Researcher: How does a nanobody grip a surface where amides and charged groups, already well served by water, surround a few exposed nonpolar side chains? That is the problem at this site on TrmO, a tRNA (N6-threonylcarbamoyladenosine(37)-N6)-methyltransferase from the Terrabacteria group.

The target sequence is: MDILMKPIGYIQSPFKEKKHIPKQATISEGISASIQLLNEYEVGIEDIHEGSYGIILFYFHESEGYSLKTISHKTGKMRGIFSTRSPNRPNGIGFSIVKFTKIHGTTIEFQGVDMIDGTPVLDIKPYDEELNPKI

The starting nanobody, numbered sequentially like the target, is: QVQLQESGGGLVQAGGSLRLSCAASGTADRVLESGWYRQAPGKQREWVAGIASNGRISYADFVKGRFTISRDNAKNTVFLQMNSLKPEDTAVYYCNRLVWLDNPFVRPWGKGTQVTVSS

Modeller: Polar groups that give up water need replacement partners, while nonpolar ones need a close fit. The structures and binding effects here are all computed and would need confirming by experiment.

Researcher: Would R56H/L98F likely compromise the binder's hold?

Modeller: Yes, the predicted hold is far weaker. R56 in CDR2 forms a salt bridge with target E40 and a hydrogen bond with target Y41, while L98 in CDR3 rests against target Q36. Shorter, mostly neutral histidine may forfeit that bridge, but the variant has no reliable pose, and either mutation could be responsible.

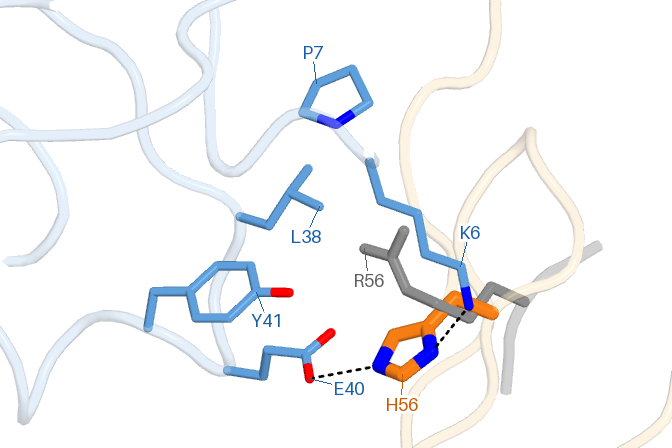
R56H is shown near target K6, E40 and Y41, with the old side chain gray, the new one orange and target residues blue. Dashes in these pictures mark polar contacts in a single prediction; the discussion ignores those that don't recur across predictions.

Researcher: Does E33R/N103G improve complementarity at the interface?

Modeller: No, predicted binding worsens sharply. E33 in CDR1 hydrogen-bonds to the target's N39 backbone, and N103 in CDR3 to target Q12, S13 and D117. The new contacts are uncertain, but reversing one charge and removing the other side chain plausibly disrupts these pairings.

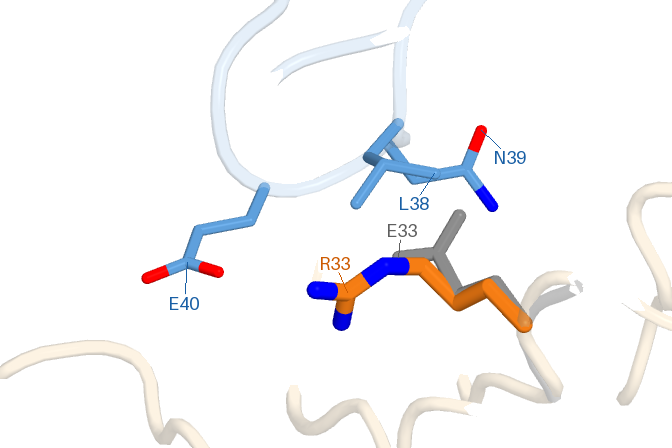
E33R is overlaid on the earlier pose beside target L38, N39 and E40.

Researcher: Is binding preserved, improved or reduced following L32E/S34M/F105Y?

Modeller: Greatly reduced in the prediction, with no dependable placement. L32 in CDR1 and F105 in CDR3 both lie against target Y10, with F105 also covering target I11, Q12 and Q36. Binder S34 has no steady contact. Added polarity may suit that patch poorly, though methionine's bulk could also matter.

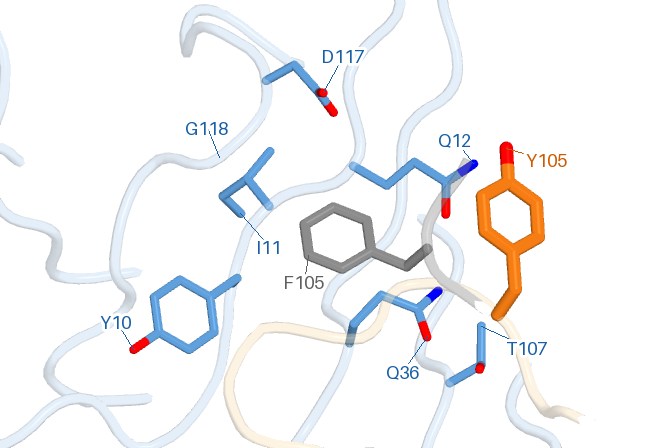
F105Y is overlaid on the earlier pose near target Y10, Q12 and Q36.

Researcher: Describe how the L32Y variant binds compared with the best design so far.

Modeller: It is predicted to bind about equally, so the starting design stays. Tyrosine meets target Y10 as leucine does. Binder F105 gains contact with target G118, while binder W100 and N103 lose hydrogen bonds, changes that may offset each other.

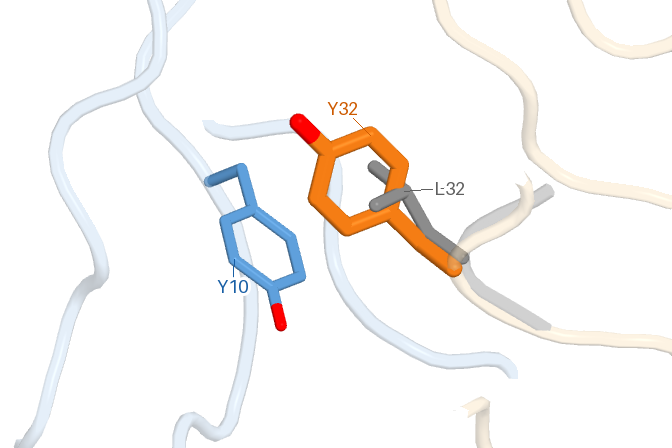
L32Y is shown beside target Y10.

Researcher: Is binding worse or better with L32G/R56K/P104I?

Modeller: Far worse, as modelled. Glycine removes the side chain facing target Y10, and lysine may not reproduce arginine's bonds to target E40 and Y41. P104 only grazes target Q12 but could stiffen CDR3. Without a trustworthy pose, these remain guesses.

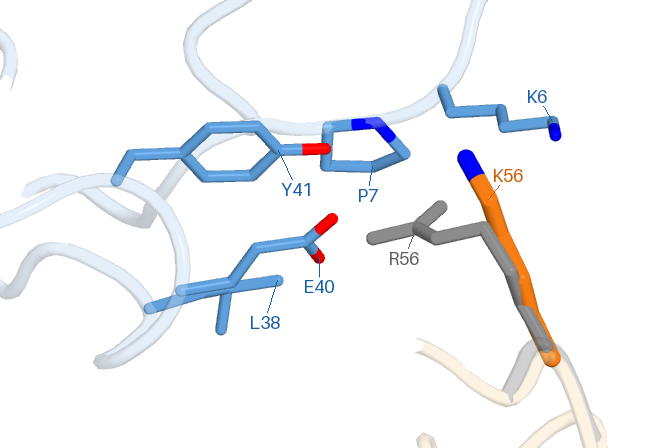
R56K is overlaid on the earlier pose near target K6, E40 and Y41.

Researcher: Would F105Y/R107T likely loosen the binder's grip?

Modeller: Yes, a large loss is expected, and the geometry is unresolved. R107 in CDR3 hydrogen-bonds to the target's Q36, N39, T106 and L37 backbone, a span threonine probably cannot cover. Tyrosine also adds a hydroxyl to the ring beside target Y10, so the blame cannot be assigned.

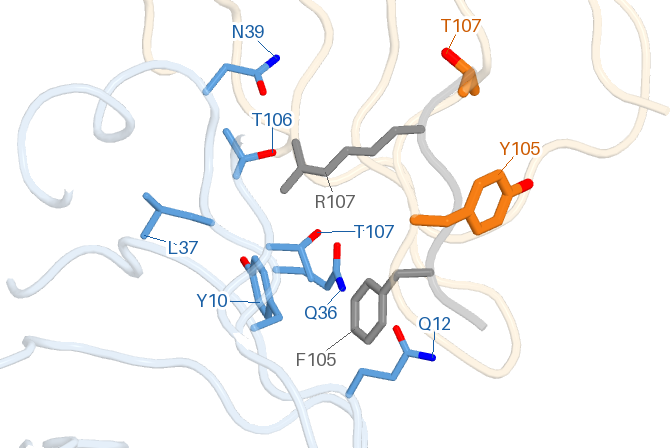
F105Y/R107T is overlaid on the earlier pose near target Y10, Q36, L37 and T106.

Researcher: Does L32K/N96L make the surfaces more complementary?

Modeller: No, computed binding falls steeply, leaving no clear pose. Lysine brings charge to the contact with target Y10, and leucine cannot make the hydrogen bond from N96 in CDR3 to target N39. Either could be costly.

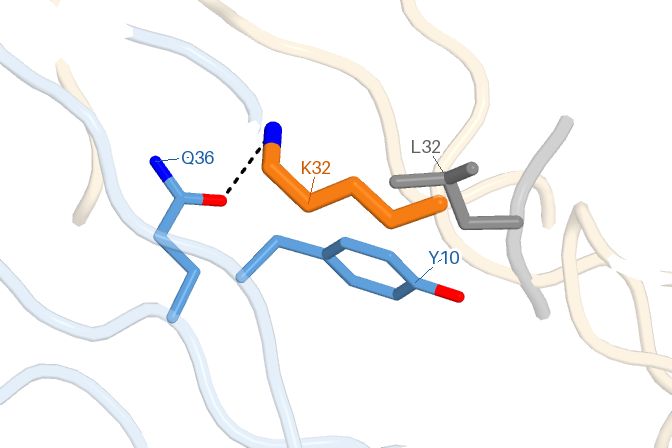
L32K is shown with target Y10 and Q36.

Researcher: Following L32A/L98F/W100Y, is binding preserved, improved or reduced?

Modeller: Predicted binding is much reduced. The original side chains touch target Y10, Q36 and the D117–G118 stretch, respectively, with W100 in CDR3 hydrogen-bonding to that aspartate. Resizing them all may spoil the fit, although the replacements cannot be placed reliably.

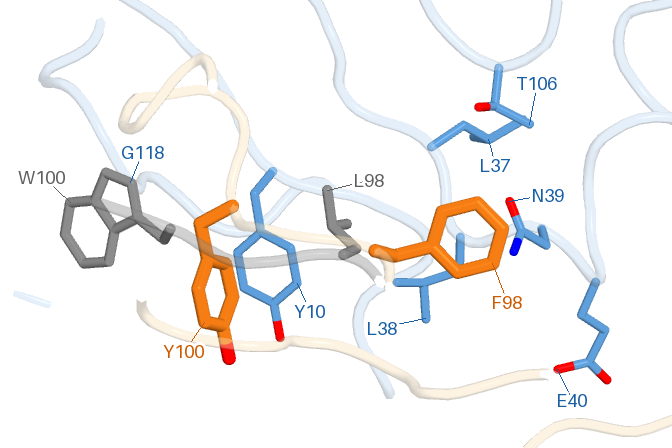
L98F/W100Y is overlaid on the earlier pose near target Y10, L38 and G118.

Researcher: How does S58H/N103H/R107L compare with the best design so far?

Modeller: It is expected to bind far more weakly, and its orientation is uncertain. S58 in CDR2 hydrogen-bonds to target E40, while N103 and R107 supply polar links from CDR3. Leucine's side chain cannot hydrogen-bond, and the bulkier histidines may miss the old partners.

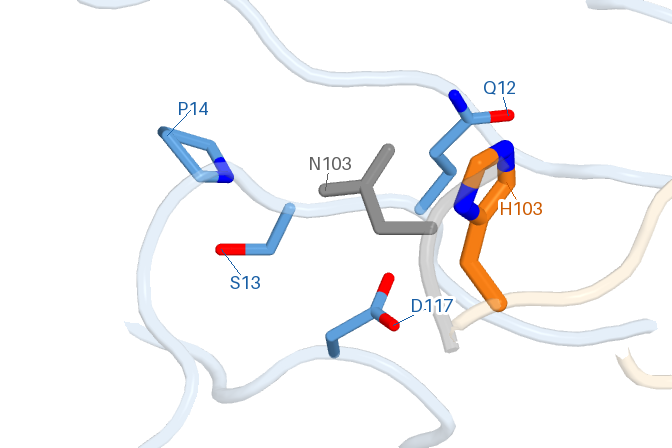
N103H is overlaid on the earlier pose near target Q12, S13 and D117.

Researcher: Is binding worse or better with A52V?

Modeller: Far better in the prediction, making this the best design so far. A52 in CDR2 has no steady contact, whereas valine just brushes target L38. Binder R45 gains a salt bridge to target E42 and binder F105 reaches target G118, though binder R56 loses its bond to target Y41. Valine may help seat the interface, but its light contact does not explain so large a gain.

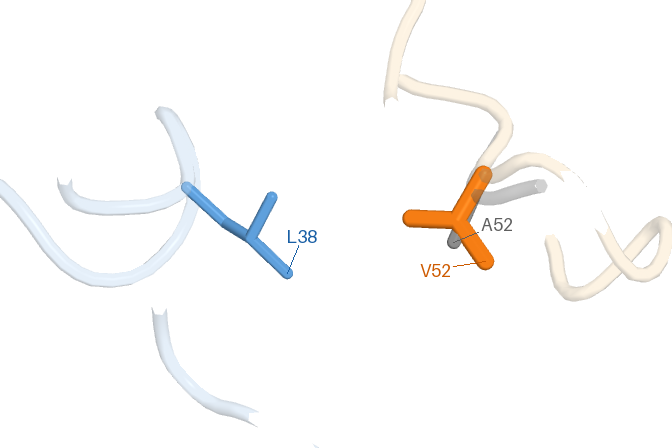
A52V is shown beside target L38.

Researcher: Would adding E33D/N54D/W100R likely compromise that hold?

Modeller: Unlikely; the modelled hold tightens, and all three mutations carry forward. D33 keeps glutamate's contacts and adds a hydrogen bond to target N39. D54 in CDR2 forms a salt bridge with target K6, where asparagine has no steady partner. R100 replaces tryptophan's packing and hydrogen bond with a salt bridge to target D117.

Target N39 also trades hydrogen bonds with binder Y37 and N96 for ones with binder S34 and W47, and the binder's R45 bridge disappears. Charge matching plausibly helps, but no mutation is isolated.

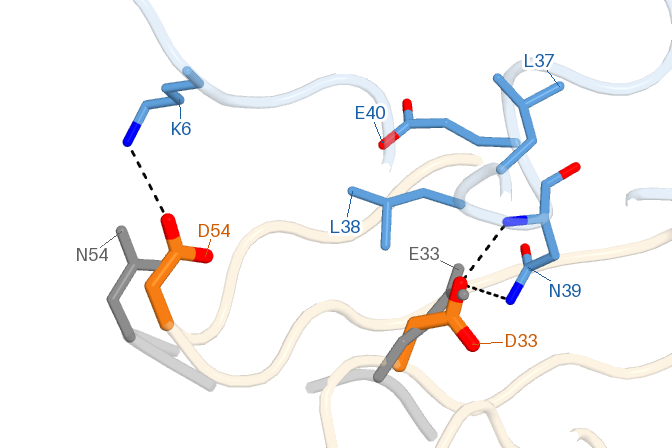
E33D/N54D is shown with target K6, L38 and N39.

Researcher: Does L32Y/P104K improve complementarity?

Modeller: Predicted binding does improve, and this becomes the best design so far. The contacts do not show why: Y32 still lies against target Y10, and K104, like proline, only skims target Q12. L32Y alone is roughly neutral in the starting design, but the background now differs, so lysine cannot take sole credit.

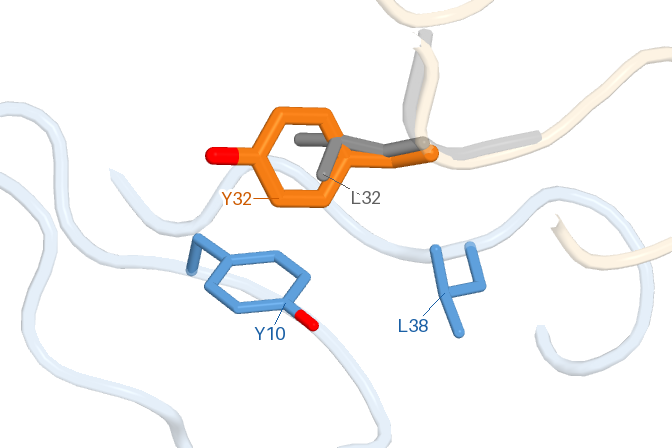
L32Y is shown with target Y10 and L38.

Researcher: Is binding preserved, improved or reduced after R107F?

Modeller: Sharply reduced, by prediction. Phenylalanine touches target T106 but loses arginine's hydrogen bonds to it and to the target's L37 backbone. The backbone bond from binder F105 to target Q12 also goes. Nonpolar contact seems a poor substitute for hydrogen bonding here.

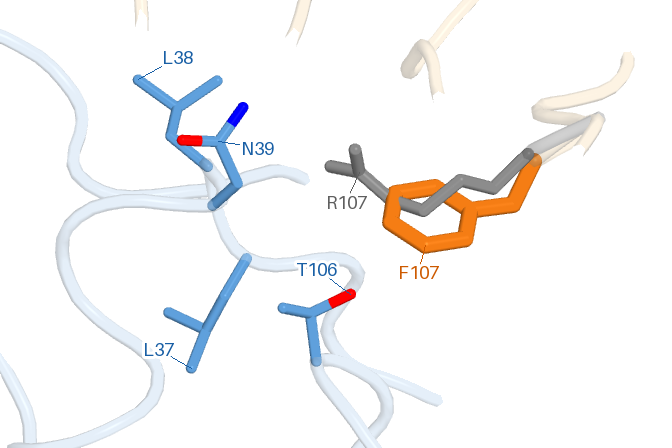
R107F is shown with target L37, N39 and T106.

Researcher: Describe how D33W/N103Q/R107Q binds relative to the best design so far.

Modeller: Much more weakly in the model, with a shifted pose. W33 keeps contact with target L38 but loses aspartate's bonds to target N39, as do binder S34 and W47. Q103 gains a backbone bond to target Q12, which N103 by now scarcely touches. Q107 keeps arginine's partners and adds target N39, so those bonds alone appear insufficient. Disruption around W33 is a plausible cause, though not an isolated one.

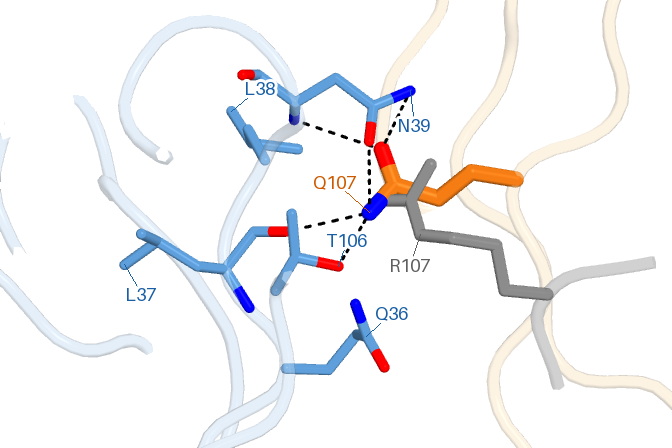
R107Q is shown with target L37, N39 and T106.

Researcher: Is binding worse or better with S58A?

Modeller: Worse, as computed. Alanine still touches target E40 but lacks the hydroxyl that bonds to it. Binder R56 also loses its bridge to that glutamate and settles against target K6, suggesting that serine helps organize this polar cluster.

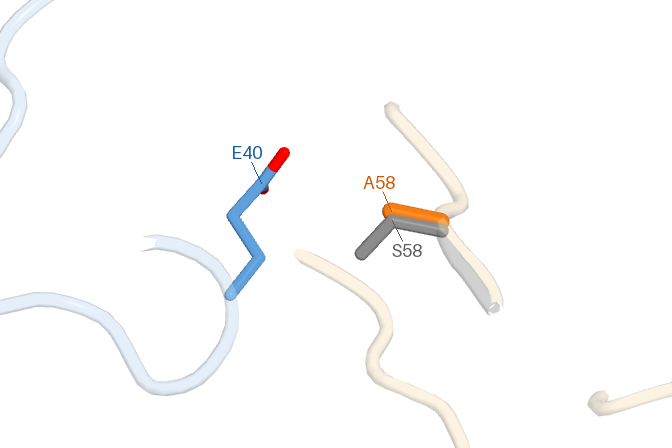
S58A is shown beside target E40.

Researcher: Which design is best overall?

Modeller: The one carrying L32Y/E33D/A52V/N54D/W100R/P104K, predicted to bind far better than the start, with a confidently modelled interface.

Its sequence is: QVQLQESGGGLVQAGGSLRLSCAASGTADRVYDSGWYRQAPGKQREWVAGIVSDGRISYADFVKGRFTISRDNAKNTVFLQMNSLKPEDTAVYYCNRLVRLDNKFVRPWGKGTQVTVSS

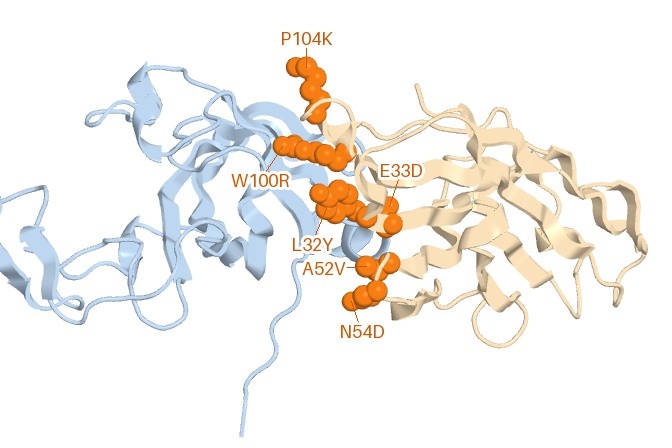
The whole final complex shows the target in pale blue and the binder in pale orange, with side chains that differ from the start as orange spheres.

Researcher: What does this target want from a binder?

Modeller: The predictions favor hydrogen-bonding partners around target N39, supplied by binder D33, the S34 backbone and framework W47, with framework Y37 bonding to target E42. They also favor opposite charges, with binder D54, R56 and R100 facing target K6, E40 and D117, respectively, although those positions change only alongside others. Binder Y32 and F105 cover target Y10 with aromatic rings, and binder L98 rests on target Q36.

Single mutations give the clearest guidance on the binder: valine over alanine at 52, a small hydroxyl at 58, and arginine's hydrogen-bond donors over a nonpolar ring at 107. Less certainly, the combined trials argue against charged or tiny residues at 32, bulky ones at 33, phenylalanine at 98 and tyrosine at 105.